# Editing a nanobody against a Desulfallaceae phage protein

The starting design is a 126-residue nanobody modelled against a largely helical site on a phage protein from Desulfallaceae.

Target: MAVVTLDRERNFQVTGETIERINDKYGSLEIAVQELKKLNIHAFITVVWALLAEDDPDLTFEGVARLLYARPDIMKQVDEAIVQAFSETNIVEE

Starting design: QVQLVESGGGPVEAGGSLRLSCAASGRSVYPSSMAWFRQAPGKEREFLSVLDYILRTTSIADSVKGRFTMSRDPAKITVYLQMNGLKPEDTAVYYCAAMRWLLGLDDYDPESYDDWGQGTQVTVSS

Predicted complex (target, then binder):
């Protein structure tokens, strides 16, 4: 389980809802990752929002955007947490 | 920060096979990608293959597609390059590289990789 402190300690976790949220916005995890590598901010917010689905199911995309914009100092920690959450999960989109 | 150690290189006859290994030591934190590059004398480093740790997928350069296959150990941070049908033009130093970060990086660009192994020589005799 990957953890980042934003407004509070937030747990990044890959779940079925994570994959559903990413698919709804980007069609696939592959496309979302390609967009992250192009430094697409919308893709970055989407993936964090999806990883927070279990941590806070009521948190909106816009709410996540606000949390991330308030903490530009930790972008590398967020990046690392994304990588660890997906690398450690048993749930991998095909 | 992560030490990468390649092994499995050496001399081989044309048409032969080799399997290269690259093990990460020190940290247990997953990289975003690991890749193989090669460099023949007087040439720039050439991208061969990358494994994406998020997608669990590999990409391989067209020049070696069908002959080279990249894979990973599911239990540890170790990648392999299986090289079949080797040709004299495959003679080069083969490098393993790791990319720590995801945002704003290019898997095909050597400049995107933070950690590099020492390289292992592959020499294919005709």

Numbering runs sequentially along each chain, without an antibody scheme. The binder's CDR3 loop lies between target Leu36 and Asp79, CDR2 reaches target Leu29 and Phe86, and CDR1 rests along target Glu80 to Glu88.

All structures and binding changes here come from computation, not experiment. Each design edits the incumbent, the best design so far, and is compared with it.

## p.Arg56Gly + p.Leu103Val

Arg56 hydrogen-bonds to the target backbone around Ser87, while Leu103 touches target Leu36, Leu39, Phe44 and Asp79. In which direction do these edits push predicted binding?

Downward. Gly56 forfeits those bonds and the shorter Val103 no longer reaches target Leu36; either loss could matter.

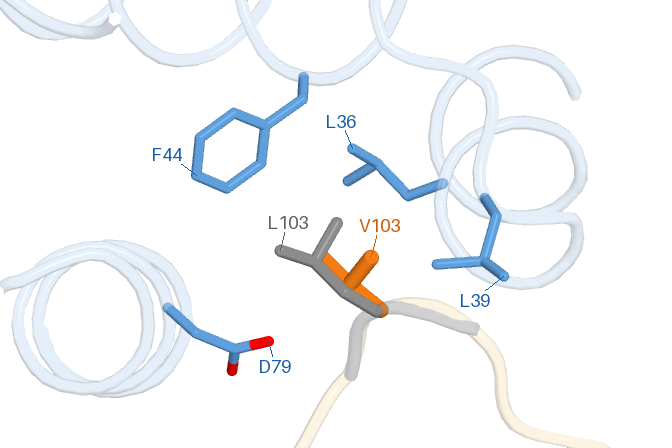
p.Leu103Val near target Leu36, Leu39 and Phe44, with the old side chain gray, the new one orange and target residues blue. Only one of the repeated predictions is pictured each time, with dashes for its possible hydrogen bonds; a bond that most other predictions lack is treated as absent in the text.

## p.Ser28Asn + p.Trp101Thr

Ser28 has no steady contact; Trp101 lies against target Lys76, Asp79 and Glu80. Is the predicted result a stronger binder, a weaker binder or no change?

A stronger binder, and the new incumbent. Asn28 stays free, Thr101 keeps target Lys76 and Asp79, and binder Tyr30 gains a hydrogen bond to target Glu88. A small polar residue may suit this charged patch.

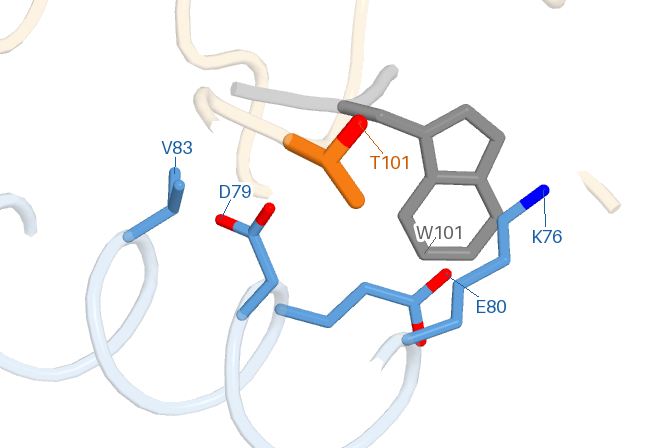
p.Trp101Thr beside target Lys76, Asp79 and Glu80.

## p.Pro31Lys + p.Arg56Ser + p.Leu103Lys

Pro31 and Arg56 only graze the target, while Leu103 nestles among target Leu36, Leu39, Ile41 and Phe44. Is this variant predicted to be less sticky?

Yes, far less, and no reliable bound structure emerges. Burying the charge of Lys103 in an oily pocket is a plausible cause.

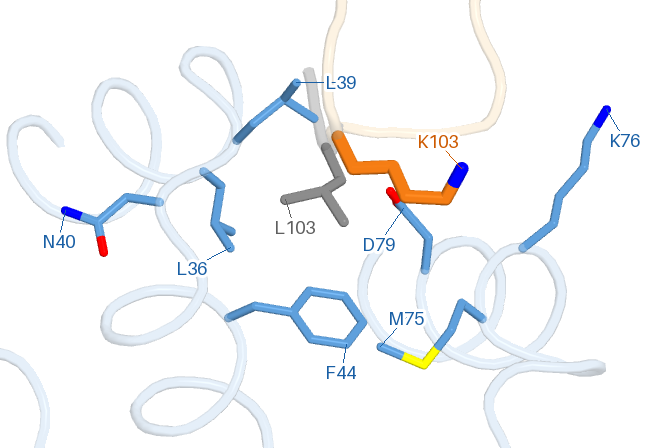
p.Leu103Lys near target Leu36, Leu39 and Phe44.

## p.Thr101Asn + p.Leu102Asn + p.Leu103Lys

Thr101 touches target Lys76 and Asp79, Leu102 meets target Leu36 and Val83, and Leu103 occupies its pocket. Could these edits weaken the interaction?

Yes, severely, by prediction, and the binder's placement is again uncertain. Replacing both leucines with polar residues probably removes the loop's hydrophobic anchor.

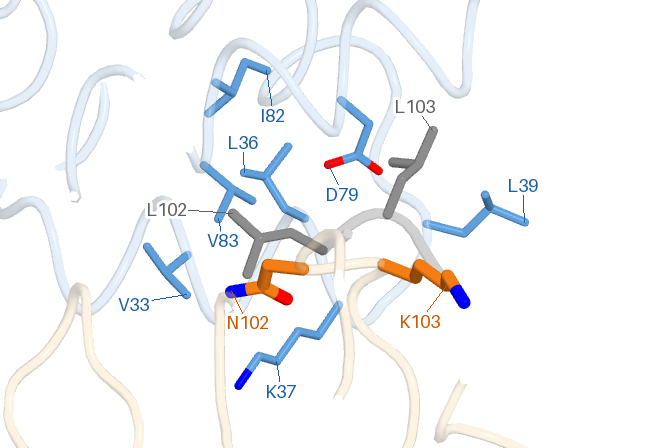
p.Leu102Asn + p.Leu103Lys overlaid on the earlier design's pose, near target Leu36, Leu39 and Val83.

## p.Thr101Trp + p.Asp106Asn

Thr101 sits against target Lys76 and Asp79; Asp106 has no lasting partner. Does this variant improve predicted binding?

No, it is a regression, although Trp101 regains target Glu80. Both comparisons so far favor threonine over tryptophan, but neither isolates that edit.

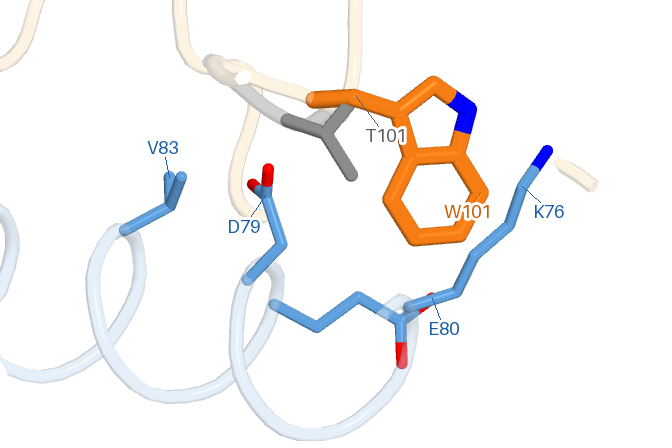
p.Thr101Trp beside target Lys76, Asp79 and Glu80.

## p.Gly104Asn + p.Asp107Tyr

Gly104 forms a backbone hydrogen bond with target Leu36, and Asp107 a salt bridge with target Lys37. Which way does predicted binding move?

Sharply downward. The Asn104 backbone bonds to target Lys37 instead, and Tyr107 offers that lysine only a neutral hydrogen bond. A displaced loop and the lost charge pair may both contribute.

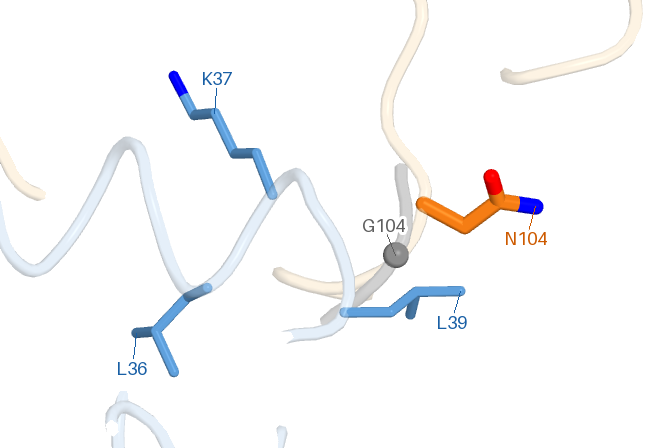
p.Gly104Asn near target Leu36, Lys37 and Leu39.

## p.Leu55Val + p.Leu105Ile + p.Asp106Asn

Leu55 touches target Leu29, Glu30 and Val33, Leu105 bonds backbone to backbone with target Lys37, and Asp106 is free. Is the prediction stronger, weaker or unchanged?

Stronger, so all three edits join the incumbent. Val55 keeps the same neighbors and Ile105 adds packing against target Lys37. These modest differences do not reveal which edit helps.

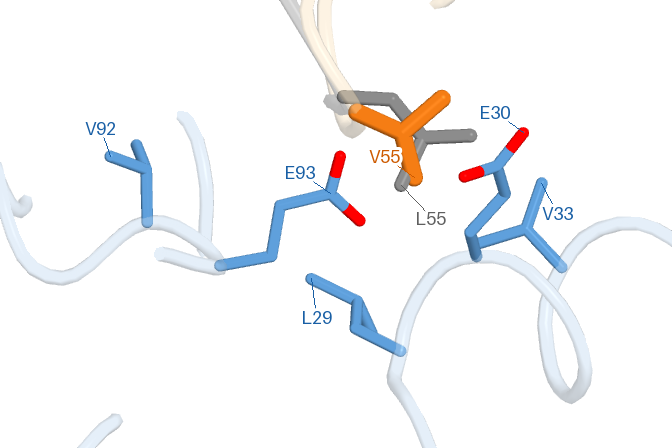
p.Leu55Val beside target Leu29, Glu30 and Val33.

## p.Asp52Trp + p.Gly104Glu + p.Ile105Tyr

Asp52 pairs with the charge of target Lys37, while Gly104 and Ile105 bond to the target backbone at Leu36 and Lys37. Does the modelled binder lose stickiness?

Yes, a great deal, and it cannot be placed with confidence. Three larger side chains probably crowd this region, and the Asp52 charge is gone.

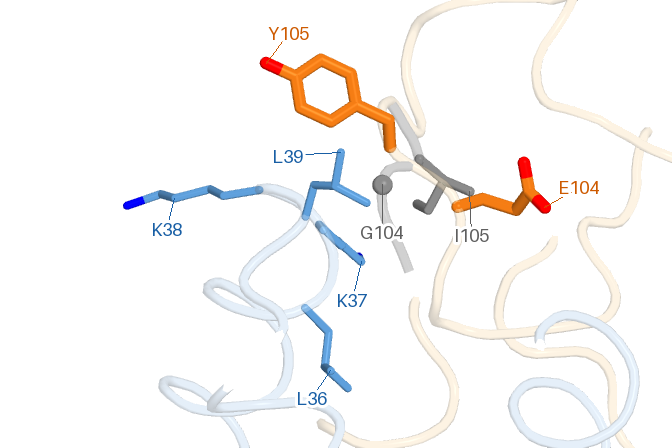
p.Gly104Glu + p.Ile105Tyr overlaid on the earlier design's pose, near target Leu36 to Leu39.

## p.Pro31Arg + p.Ile105Phe

Pro31 brushes target Val83 and Ser87; Ile105 leans on target Lys37. Could this pair weaken the interaction?

Yes, it is predicted to. The contacts persist and offer no explanation, though losing proline might loosen CDR1.

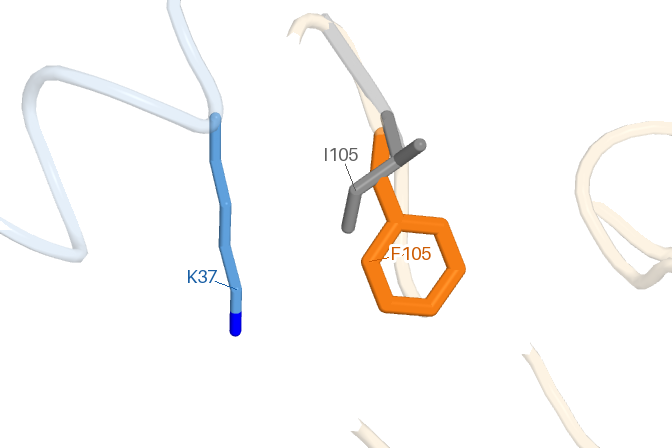
p.Ile105Phe beside target Lys37.

## p.Leu102Phe + p.Leu103Ala

Leu102 touches target Leu36 and Val83, and Leu103 fills the pocket by target Phe44. Is this variant a predicted improvement?

No, a large regression. Phe102 reaches more of the target, but Ala103 leaves the pocket nearly empty, and binder positions 104 and 105 lose their backbone bonds. The vacancy likely outweighs the added contact.

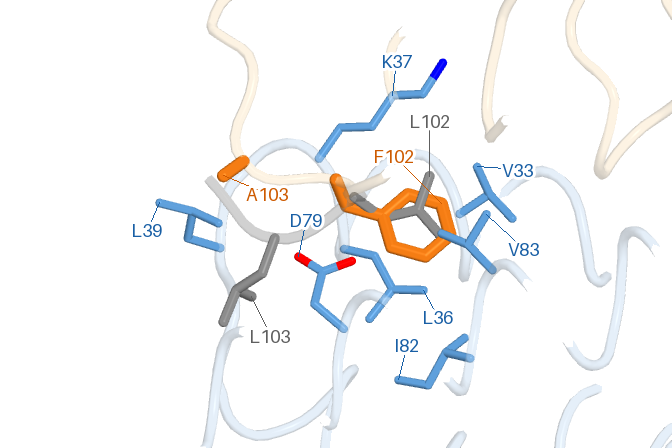
p.Leu102Phe + p.Leu103Ala near target Val33, Leu36, Leu39 and Val83.

## p.Met99Ala + p.Leu102Trp

Met99 makes no steady contact; Leu102 rests on target Leu36 and Val83. Where do these edits send predicted binding?

Upward, and both enter the incumbent. Trp102 spans target Val33, Leu36, Ile82, Val83 and Phe86 while keeping a backbone bond to target Asp79. Covering this hydrophobic groove probably helps, though Ala99 could act indirectly.

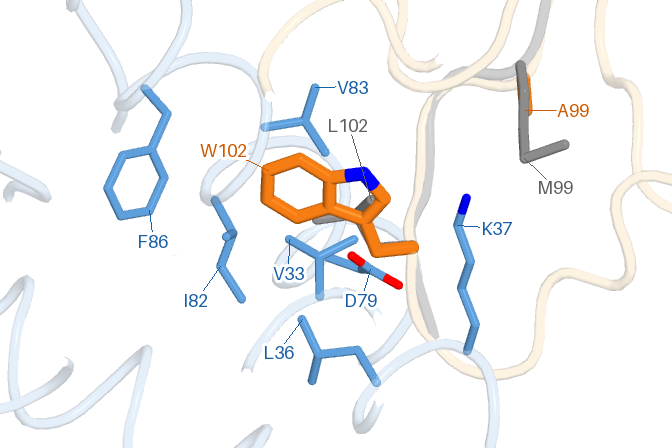
p.Leu102Trp + p.Met99Ala with target Val33, Leu36, Ile82, Val83 and Phe86.

## p.Arg56Asp + p.Thr101His

Arg56 now bonds to the backbone of target Glu93 and forms a salt bridge with target Glu94. Thr101 touches target Lys76, Asp79 and Glu80. Is the predicted binder stronger, weaker or the same?

Much weaker. Asp56 loses contact, plausibly repelled by the target's acidic tail, and His101 retains only target Asp79.

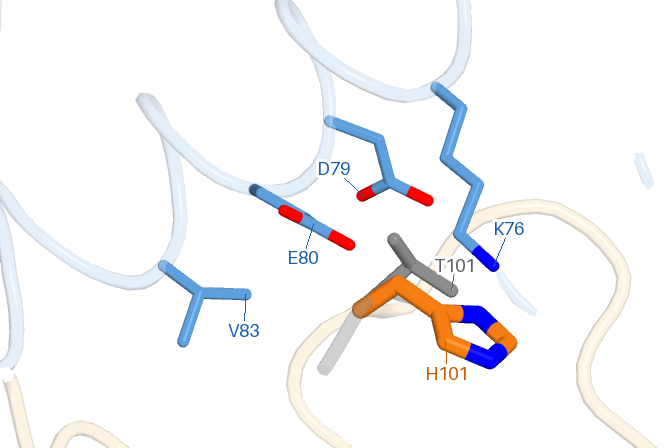
p.Thr101His near target Lys76, Asp79 and Glu80.

## p.Ser32Val + p.Trp102Tyr

Ser32 touches target Val83, and Trp102 covers the groove. Does predicted stickiness drop?

Yes, steeply. Val32 keeps its contact, but Tyr102 loses target Ile82, Val83, Phe86 and the bond to Asp79. Binder Asp52 also loses its salt bridge. Tyrosine may fit the groove poorly, although Val32 could share the blame.

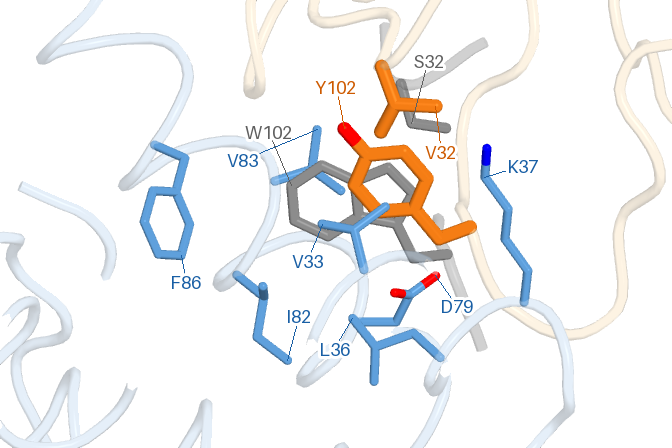
p.Trp102Tyr + p.Ser32Val with target Val33, Leu36, Val83 and Phe86.

## p.Tyr30Phe + p.Arg100Leu

Tyr30 lies along target Gln84, Ser87 and Glu88, hydrogen-bonding to the last; Arg100 touches target Glu80. Might these edits weaken binding?

Yes, the prediction is weaker. Phe30, lacking the hydroxyl, loses target Glu88, while Leu100 meets target Glu80 without a complementary charge. This acidic surface seems to prefer polar partners.

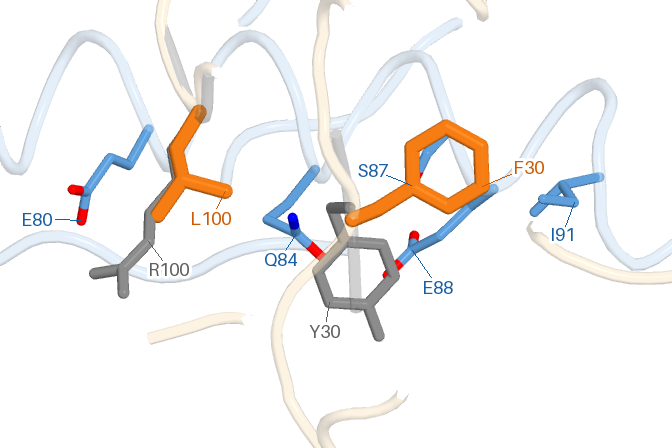
p.Tyr30Phe + p.Arg100Leu near target Glu80, Gln84, Ser87 and Glu88.

## p.Trp102Asp + p.Asp114Tyr

Trp102 sits in the groove, and Asp114 forms a salt bridge with target Lys76. Does predicted binding improve?

No, it regresses. Asp102 touches target Val33 and Lys37 but abandons most of the groove, and Tyr114 finds no partner. Both losses probably count.

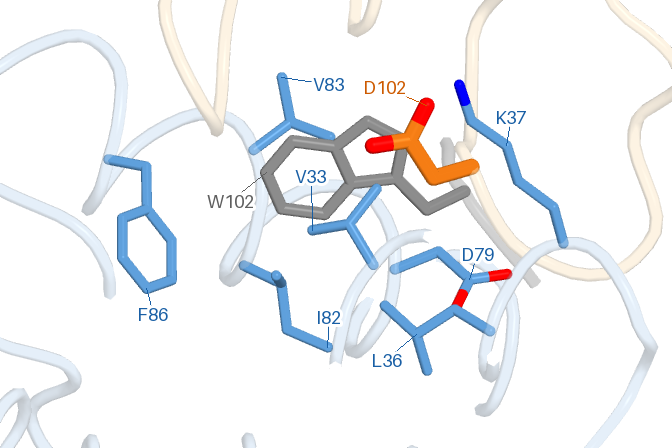
p.Trp102Asp near target Val33, Lys37, Val83 and Phe86.

## p.Ser32Thr + p.Leu103Tyr

Ser32 meets target Val83; Leu103 contacts target Leu36, Leu39, Ile41 and Phe44. In which direction does predicted binding shift?

Nowhere much, so the incumbent stays. Thr32 keeps its contact, while Tyr103 holds the pocket, reaches target Met75 and hydrogen-bonds to the backbone of target Leu39. The pocket apparently accepts a ring without rewarding it.

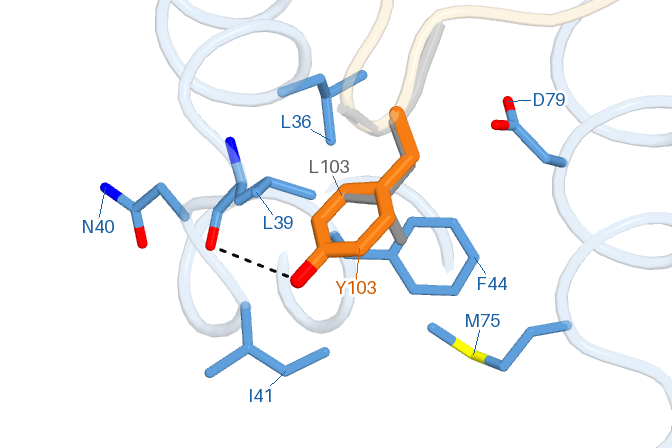
p.Leu103Tyr among target Leu36, Leu39, Ile41, Phe44 and Met75.

## p.Pro31Arg + p.Ile105Glu

Pro31 skims target Val83 and Ser87, and Ile105 now only brushes target Lys37. Is the prediction stronger, weaker or unchanged?

Weaker. Glu105 forms no salt bridge with target Lys37, and the slight contacts explain little. Both Arg31 designs fall behind, hinting that proline's rigidity is useful.

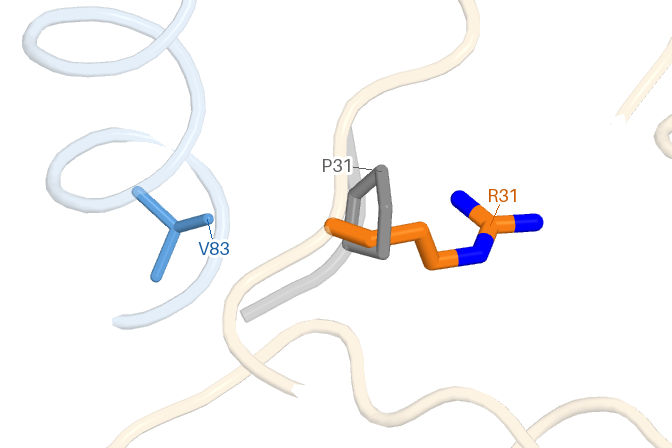
p.Pro31Arg near target Val83.

## p.Pro31His + p.Val55Ala + p.Gly104Leu

Pro31 makes only glancing contact, Val55 touches target Leu29 and Glu30, and Gly104 bonds to the backbone of target Leu36. Is this variant expected to be less sticky?

Yes, far less. His31 remains peripheral, Ala55 touches only target Val33, and Leu104 loses the backbone bond. Binder Leu103 also slips off target Ile41, suggesting that bulk at 104 disturbs the loop.

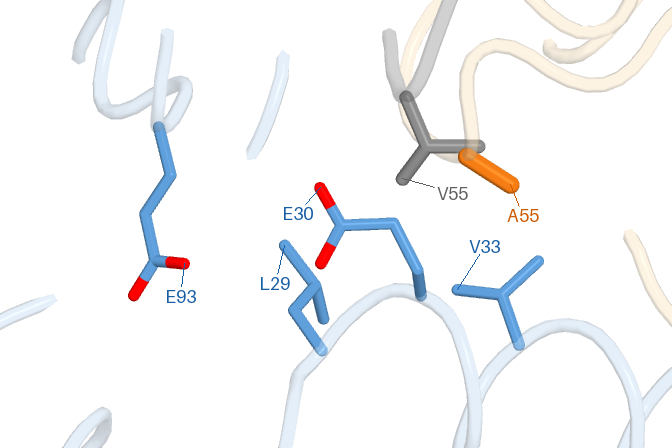
p.Val55Ala near target Leu29, Glu30 and Val33.

## p.Ser32Thr + p.Leu103Tyr + p.Gly104Ala

Ser32 touches target Val83, Leu103 sits in its pocket, and Gly104 bonds to target Leu36. Could this combination weaken the interaction?

Yes, it is predicted to. The first two edits were neutral together, which points to Ala104. It keeps the backbone bond and touches target Leu39, so the cost may be strain in a turn suited to glycine.

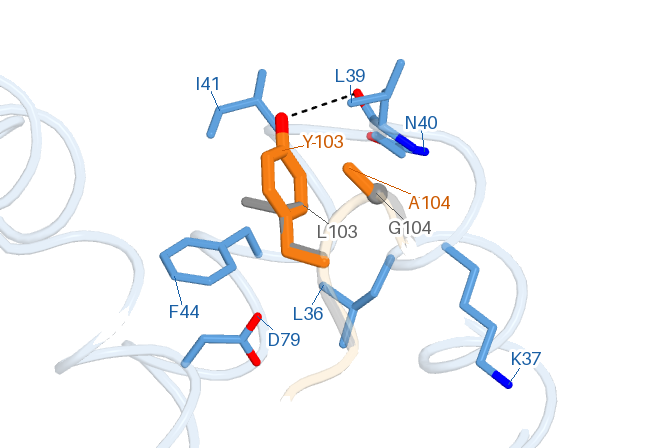
p.Leu103Tyr + p.Gly104Ala near target Leu36, Leu39, Ile41 and Phe44.

## The best design

The last incumbent carries p.Ser28Asn + p.Leu55Val + p.Met99Ala + p.Trp101Thr + p.Leu102Trp + p.Leu105Ile + p.Asp106Asn. It has a confidently modelled interface and is predicted to bind far better than the start.

Final design: QVQLVESGGGPVEAGGSLRLSCAASGRNVYPSSMAWFRQAPGKEREFLSVLDYIVRTTSIADSVKGRFTMSRDPAKITVYLQMNGLKPEDTAVYYCAAARTWLGINDYDPESYDDWGQGTQVTVSS

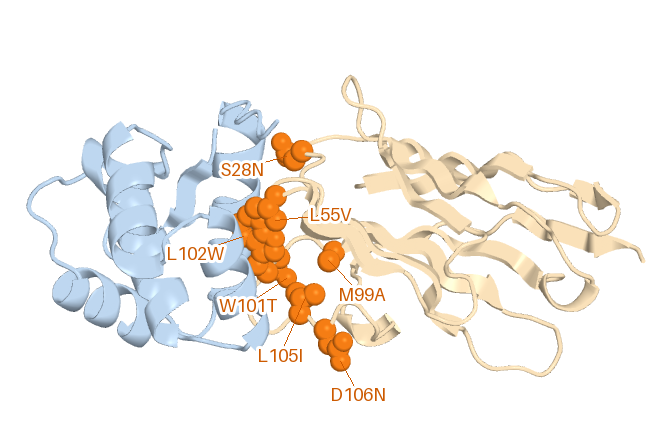
The final complex, with the target pale blue, the binder pale orange and side chains that differ from the start as orange spheres.

## What this target wants

The predictions favor a hydrophobic CDR3 tip. Binder position 102 does best with tryptophan across the groove from target Val33 to Phe86, and 103 needs leucine or tyrosine in the pocket by target Leu39 and Phe44. Both hydrogen-bond through their backbones to target Asp79. They are best flanked by a small threonine at 101 and by glycine at 104, where even alanine appears costly.

Around that core, the predictions favor complementary polar partners: binder Asp52 and Asp107 for target Lys37, Asp114 for target Lys76, Arg56 for target Glu94, and Tyr30 for target Glu88. Keeping binder Pro31 also looks prudent. These preferences are less certain because the edits came in groups.

The computed results argue against charged or small residues at binder positions 102 and 103, any side chain at 104, and giving up salt bridges for aromatic bulk. Extra contacts alone do not ensure better predicted binding.